Side-chain substitutions in a minibinder against a GCN5-related N-acetyltransferase

The target is a GCN5-related N-acetyltransferase from Alphaproteobacteria.

Target sequence: MESGDRPAAEARWLKLTRKSLPAVARARRWPVEADHCFQRIFLDTACDGVWYDRIPGRPAYAHADRALLDRAIALAEAALADEVDLAALNRRSLTWRRKRTVPLTGS

Starting binder sequence: SAFERIEELYGPRLGALFRQFAAQIRDFPREERKEMYIEEFRDFLDFRGEEISEEEERALLAKLDEVIDEILAEEQ

Structure prediction before any mutation:
């Protein structure tokens, strides 16, 4: 797949997370429906951990390297196509964030 | 309820968010949940892109801390 320019990728990301995914969330009975939840889930998944630890600025999507942003977009597109287990990705994201607070030795 | 106070203080979006988030993290240890609420609020501010002053942000976080304690007390 040919990579588009950076502004187009960011616009695609924002359309997916702020408009497309929230629009189907209730019908799909997803555990989240807010745009920032989708951004958290897919950025964490693309980072294989808490995005805050990997991305050096705000807003995160503007400071992620291109490969990371492309992975996050691909995840969001797969979720829109109902091709990924969104609830599982959300739980994984939350589990990583638990680890930042208390090391895994307790869970 | 503490979630209704969240809605009054921060708007209906955050109120709905915290109700949903509480259900997602209720099986985590209580000592971890407070920080998880705070991080979720920070993500909410970051991803929403809403401009607020550092002074306003500080006041919001201080008040949020009080309401989170109430949420946790109601959940025990």
């Amino acid at each position: 797949m040919e990579s588009g320019d950076r502004p187009a990728a960011e616009a695609r990301w924002l359309k997916l997370t702020r408009k497309s995914l929230p629009a189907v969330a209730r019908a799909r009975r997803w555990p989240v429906e807010a745009d920032h939840c989708f951004q958290r889930i897919f950025l964490d998944t693309a980072c294989d951990g808490v995005w805050y630890d990997r991305i050096p600025g705000r807003p995160a999507y503007a400071h992620a390297d291109r490969a990371l942003l492309d992975r996050a977009i691909a995840l969001a597109e797969a979720a829109l196509a109902d091709e990924v287990d969104l609830a599982a990705l959300n739980r994984r994201s939350l589990t990583w964030r638990r680890k930042r607070t208390v090391p895994l030795t307790g869970s | 309820s503490a979630f209704e106070r969240i809605e009054e203080l921060y708007g209906p979006r955050l109120g709905a968010l915290f109700r949903q988030f509480a259900a997602q993290i209720r099986d985590f240890p209580r000592e971890e949940r407070k920080e998880m609420y705070i991080e979720e609020f920070r993500d909410f501010l970051d991803f929403r892109g809403e401009e607020i002053s550092e002074e306003e942000e500080r006041a919001l976080l201080a008040k949020l801390d009080e309401v989170i304690d109430e949420i946790l007390a109601e959940e025990q």

All structures and binding effects described here are inferred by computation, and none has been measured.

The first design, E32L+E40K, is predicted to impair binding. In the starting binder, Glu32 forms a salt bridge with target Arg98, and Glu40 forms another with target Arg40. Leucine cannot pair with a charge, and lysine would bring a positive charge toward an arginine. Either could explain the loss, although the variant cannot be placed reliably on the target. The starting binder remains the current lead.

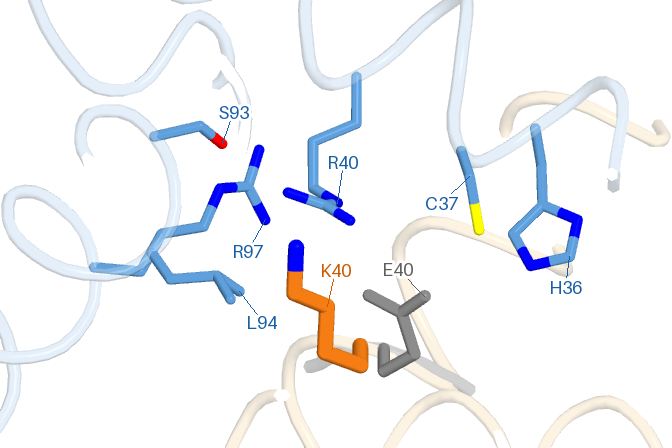
E40K near target Arg40 and Arg97, with the variant overlaid on the earlier pose, the old side chain gray, the new one orange and target residues blue. Throughout, dashed lines are the polar contacts of just the one model drawn; the text counts only contacts that most of the models share.

Y37K+E40D is inferior by the score. Binder Tyr37 has no persistent contact with the target to lose. Aspartate keeps the charge of binder Glu40 but is one carbon shorter, so it may struggle to reach target Arg40. With an uncertain pose and two simultaneous substitutions, this is only a possibility.

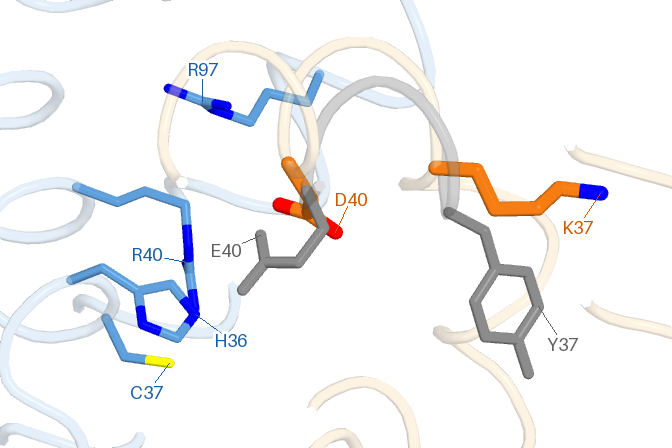
E40D and Y37K, shown with target His36, Cys37, Arg40 and Arg97.

F21Y+D46E leaves predicted binding about the same. In the binder's second helix, Tyr21 rests against target Leu94 just as phenylalanine does. In the third helix, Glu46 preserves the salt bridge to target Arg58, giving up contact with target Trp51 while hydrogen bonding to the backbone of target Ala60. These conservative substitutions appear to be an even trade, and neither is adopted here.

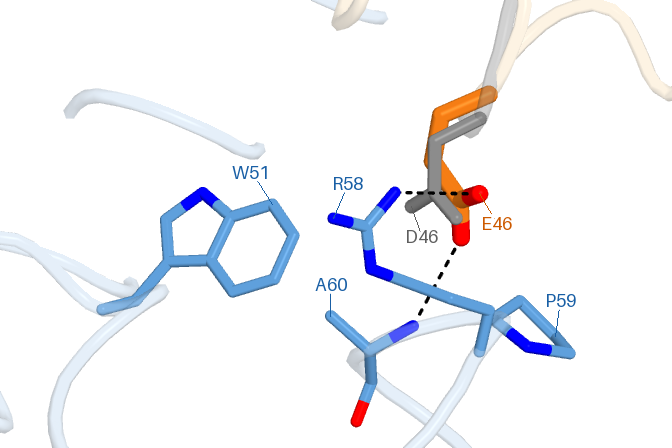
D46E beside target Trp51, Arg58, Pro59 and Ala60.

Q24M+F47I is also neutral by the score. Binder Met24 loses the glutamine's hydrogen bond to target Asn90, but reaches target Val32 and makes a backbone hydrogen bond to target Arg91. Binder Phe47 sits among target His36, Gln39, Arg40, Leu43, Trp51 and Ala60, with a backbone hydrogen bond to target Arg18. The smaller isoleucine lets go of Leu43, Ala60 and Arg18, while binder Asp43 gains a hydrogen bond to Trp51. Gains may be offsetting losses, and the current lead stands.

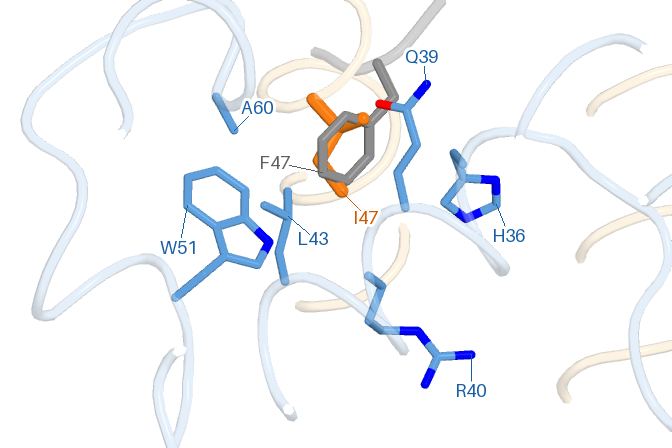
F47I among target His36, Gln39, Arg40, Leu43, Trp51 and Ala60.

F21S+F28L gives a predicted loss. Both binder phenylalanines lie against target Leu94, and Phe28, in the loop after the second helix, also meets target Arg98. Serine and leucine offer less nonpolar surface, which plausibly leaves this patch poorly covered. The new contacts are unknown because the pose is unreliable.

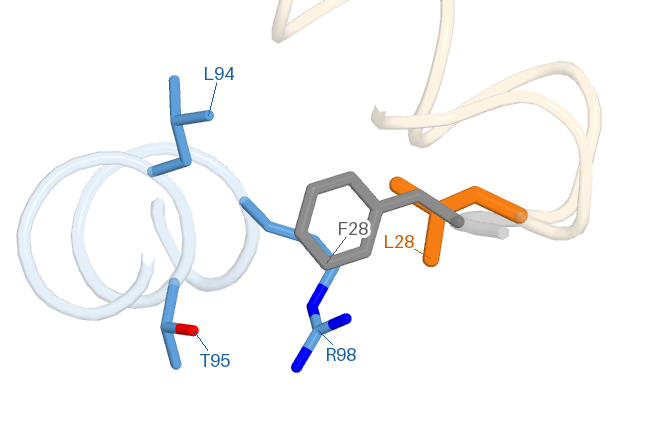
F28L near target Leu94, Thr95 and Arg98.

The design M36F+R48Y is predicted to impair binding. Binder Met36 only grazes target Leu94 and Arg98, and binder Arg48 only grazes target Arg18. Rigid aromatic rings may be hard to accommodate where flexible chains sit, but no dependable pose emerges, and the old contacts do not explain the result.

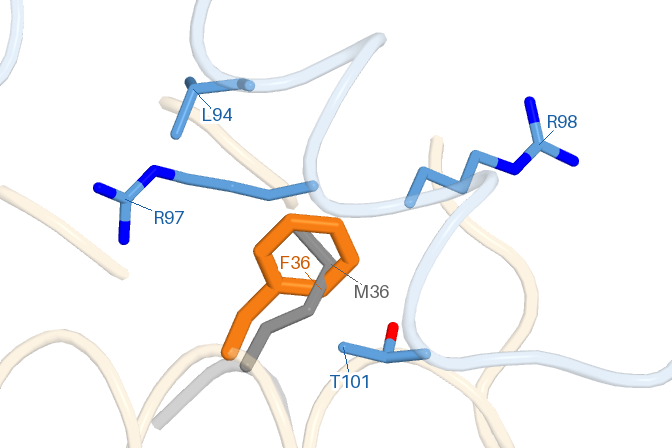
M36F with target Leu94, Arg97, Arg98 and Thr101.

M36Q+L72E produces no clear change in predicted binding. Glutamine is a polar, flexible replacement for the marginally engaged binder Met36, and binder Leu72, in the fourth helix, has no lasting contact with the target. The variant's placement is doubtful, however, so this is weak evidence of tolerance. The starting binder is still the current lead.

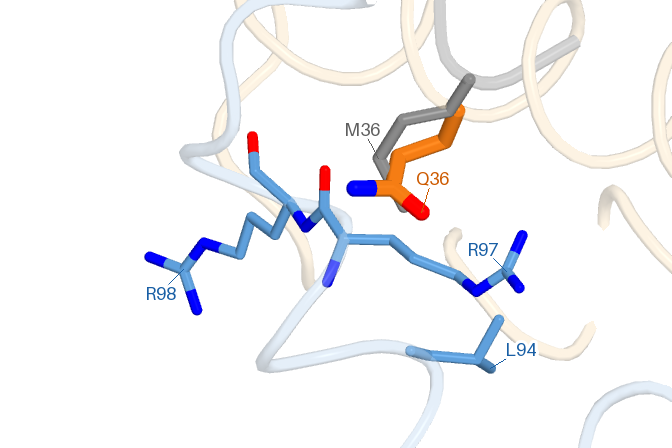
M36Q with target Leu94, Arg97 and Arg98.

Q20E+Q24N is predicted to improve binding. Binder Gln20 merely brushes the target loop from Pro31 to Glu33, whereas Glu20 settles against Val32, despite the like charge of Glu33 nearby. Binder Asn24 gives up the glutamine's contact with target Leu94, keeps the hydrogen bond to target Asn90, and adds backbone-mediated hydrogen bonds with target Pro31 and Arg91. The shorter amide seems well suited to this polar site, though its effect cannot be separated from that of Glu20. This design becomes the current lead.

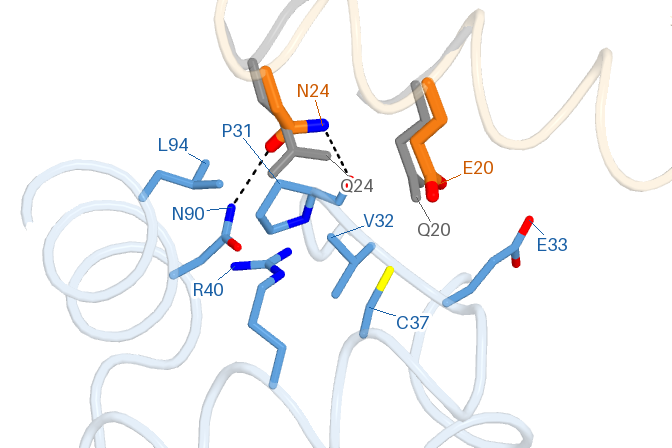
Q24N and Q20E near target Pro31, Val32, Glu33 and Asn90.

R42Y+D46S is superior by the score. Binder Arg42 hardly reaches target Tyr52, but a tyrosine lies against target Trp51, Tyr52, Val102 and Pro103, an aromatic and nonpolar surface that suits a ring. At binder position 46, serine replaces the salt bridge to target Arg58 with a hydrogen bond and loses a hydrogen bond to target Gln39. It still touches Trp51, and its backbone bonds to that of target Ala60. The added nonpolar contact is a plausible source of the gain, though neither substitution is tested alone. Both are carried forward.

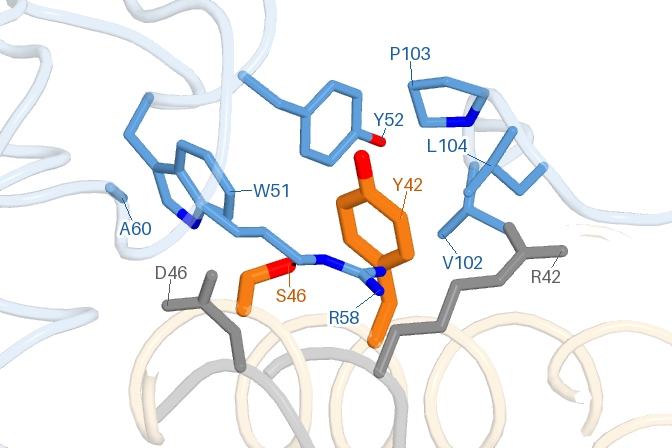
D46S and R42Y with target Trp51, Tyr52, Arg58, Ala60, Val102 and Pro103.

F21Y+R48D brings a predicted gain. Binder Tyr21 again keeps the contact with target Leu94. Binder Asp48 hydrogen bonds to target His36 and removes a positive charge from the vicinity of target Arg18. Elsewhere, binder Leu45 now meets target Arg58 and binder Glu57 meets target Thr105, while some contact with target Val102 is lost. The earlier neutral design containing F21Y hints that Asp48 matters more, but the partner substitution and background differ. Both substitutions enter the current lead.

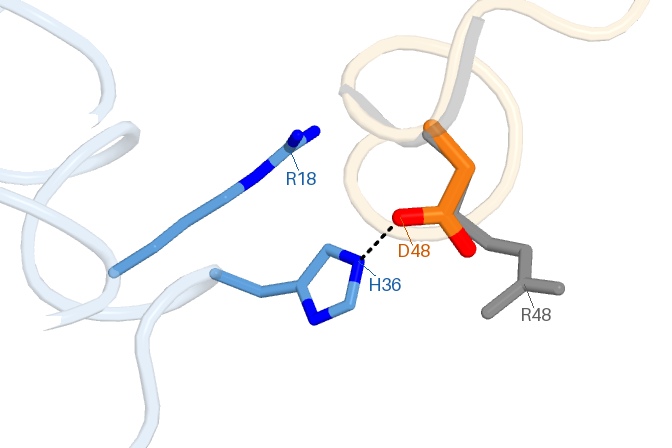
R48D beside target Arg18 and His36.

R13Q+E39R is inferior by the score. Binder Arg13 makes a salt bridge with target Asp35 and a hydrogen bond to target His36, and glutamine retains only a glancing contact with them. Binder Arg39 keeps the glutamate's hydrogen bond to target Tyr52, but forfeits the salt bridge to target Arg97 and puts a positive charge against Arg97 and Arg100. Binder Tyr42 also slips off target Val102 and Pro103. Poorer charge matching at both sites is a likely explanation.

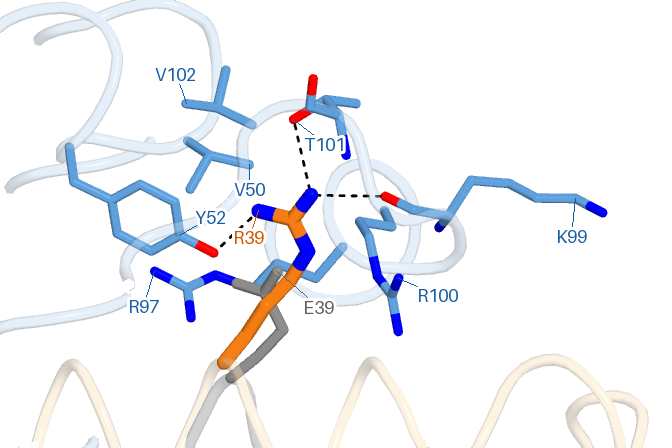
E39R near target Tyr52, Arg97, Arg100 and Val102.

A predicted loss follows from L45H+E51Y. Binder Leu45 leans on target Arg58, a contact that the more polar histidine does not maintain. Binder position 51, in a loop, stays clear of the target with either residue. Binder Leu17 also separates from target His36, and binder Tyr42 from target Trp51, so a wider shift of the interface may contribute.

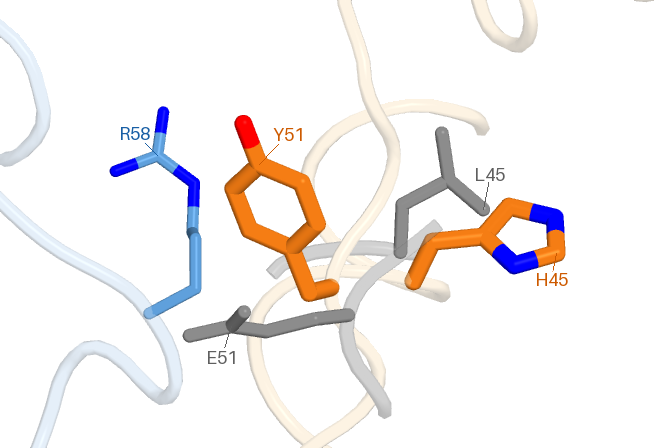
L45H and E51Y, shown with target Arg58.

I25T+E39P is predicted to impair binding severely. Binder Thr25 still touches target Leu94, though it is smaller and more polar than isoleucine. Binder Pro39 loses the hydrogen bond to target Tyr52 and the salt bridge to target Arg97, scarcely reaching either. Proline also lacks the backbone NH that a helix relies on, so it may distort the third helix, which carries much of the interface.

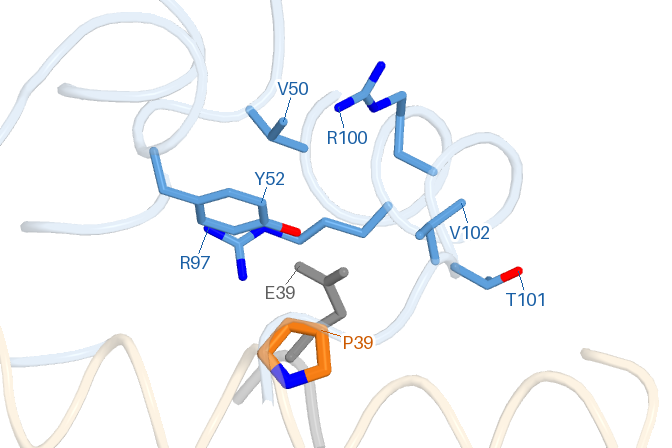
E39P near target Tyr52, Arg97 and Val102.

With L17S+E51T, predicted binding is essentially unchanged. Binder Ser17 exchanges the leucine's nonpolar contact with target His36 for a hydrogen bond, and binder Thr51 remains away from the target. Binder Glu40 trades its salt bridge with target Arg40 for a hydrogen bond to His36, while binder Asp48 loses its own bond to that histidine. His36 apparently accepts several arrangements of partners. The current lead is kept.

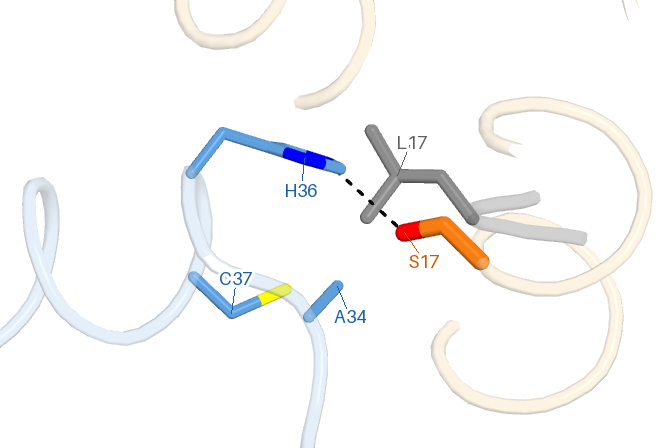
L17S beside target Ala34, His36 and Cys37.

E32Q+E40W gives a large predicted loss. Binder Gln32 still touches target Arg98 but has no charge for the salt bridge, and it loses contact with target Lys99. Binder Trp40 abandons the salt bridge to target Arg40 and finds no stable partner. Binder Glu39 and Tyr42 also leave target Val102. As with E32L+E40K, removing both acids probably costs charge complementarity, though their separate shares are unknown.

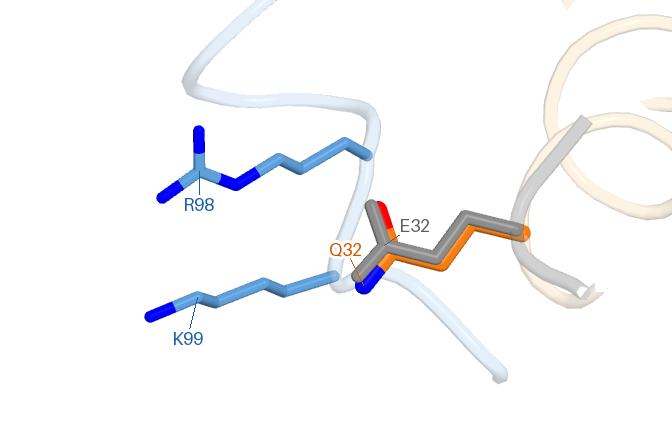
E32Q with target Arg98 and Lys99.

S46A+F47E is far inferior by the score. Binder Ala46 loses the hydrogen bonds to target Arg58 and Ala60, along with the contact with target Trp51. Binder Glu47 only skims the pocket that phenylalanine fills, and binder Glu39 loses its salt bridge to target Arg97. Since isoleucine is tolerated at position 47 in an earlier design, the pocket seems to favor nonpolar bulk, despite the arginines around it.

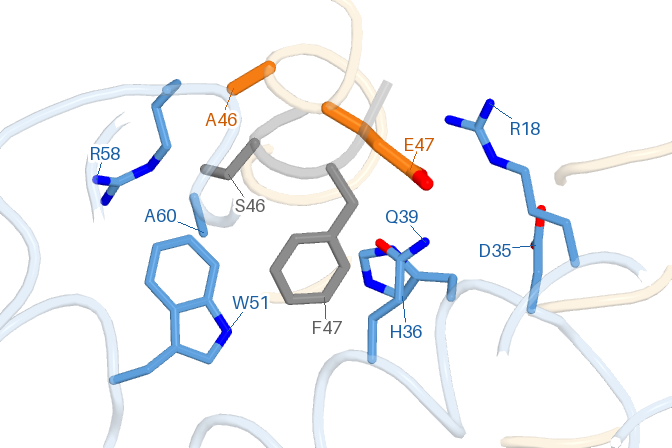
F47E and S46A among target Arg18, His36, Gln39, Trp51, Arg58 and Ala60.

For E20K+E57A, the predicted loss is large. In the current lead, binder Glu20 rests on target Val32 and hydrogen bonds to the backbone of target Glu33, while binder Glu57, in the fourth helix, pairs with target Arg58 and touches target Thr105. Lysine might seem a better neighbor for Glu33, but it cannot accept a hydrogen bond, and alanine cannot form the salt bridge. No trustworthy pose is available to check either explanation.

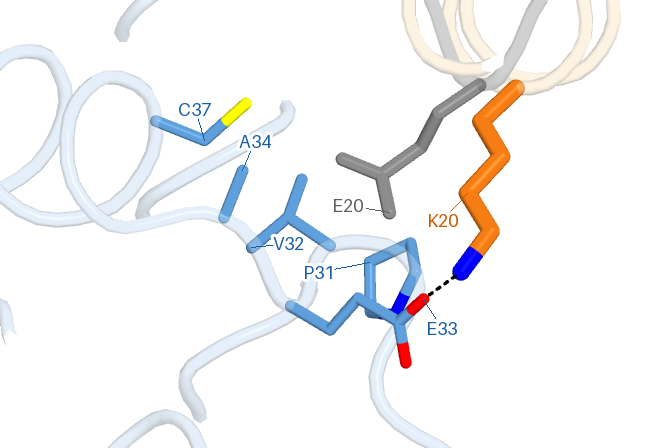
E20K near target Pro31, Val32, Glu33 and Ala34.

I25Y+E57Q is predicted to impair binding greatly. Binder Tyr25 makes only slight contact with target Leu94, binder Tyr21 leaves that leucine, and binder Glu20 detaches from target Val32 and Glu33. This suggests that the larger ring displaces the second helix. Binder Gln57, lacking a charge, holds neither target Arg58 nor Thr105. Both designs that remove Glu57 fare badly, but each also alters the second helix.

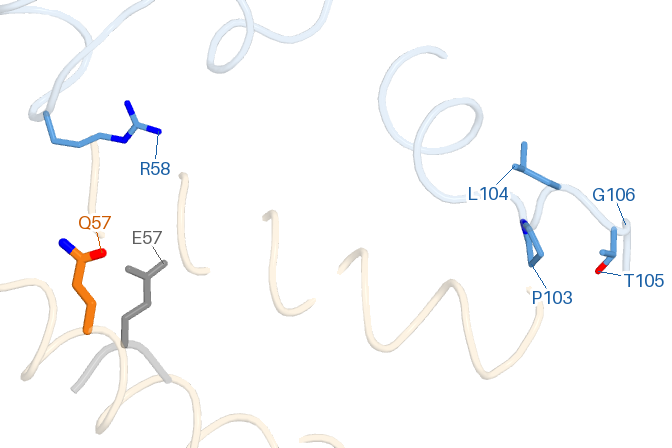
E57Q with target Arg58, Pro103, Leu104 and Thr105.

The best design overall carries Q20E+F21Y+Q24N+R42Y+D46S+R48D. It is far superior to the starting binder by the score, and its interface is modelled with confidence.

Final binder sequence: SAFERIEELYGPRLGALFREYAANIRDFPREERKEMYIEEFYDFLSFDGEEISEEEERALLAKLDEVIDEILAEEQ

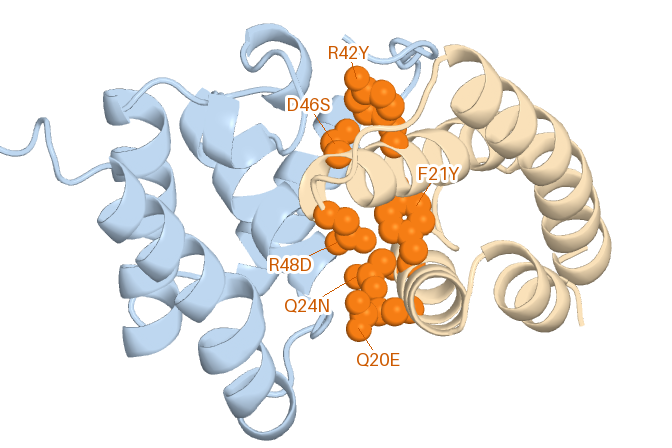
The whole final complex, with the target pale blue, the binder pale orange and side chains that differ from the start as orange spheres.

The predictions favor a binder that meets this target's arginines with acidic side chains: Glu32 for target Arg98, Glu39 and Asp43 for target Arg97, Glu40 for target Arg40, and Glu57 for target Arg58. Binder Arg13 supplies the opposite charge for target Asp35. Because all substitutions come in pairs, these and the other preferences at single positions remain inferences.

Between the charges, the predictions favor well-fitted nonpolar groups. Binder position 47 suits phenylalanine, or possibly isoleucine, in the pocket by target Trp51. Binder Tyr42 covers the surface around target Tyr52 and Val102, and binder Leu45 lies along target Arg58. Target Leu94 is best covered by aromatic rings at binder positions 21 and 28, with isoleucine at 25. Hydrogen-bonding side chains complete the fit, with binder Glu20 and Asn24 at the target loop around Val32, binder Ser46 at target Arg58, and binder Asp48 at target His36.

The predictions argue against neutralizing or reversing the interface acids that pair with arginines, with binder position 46 as the exception. They also disfavor proline within the third helix, a charge at binder position 47, and either thinning or overcrowding the binder's cover over target Leu94.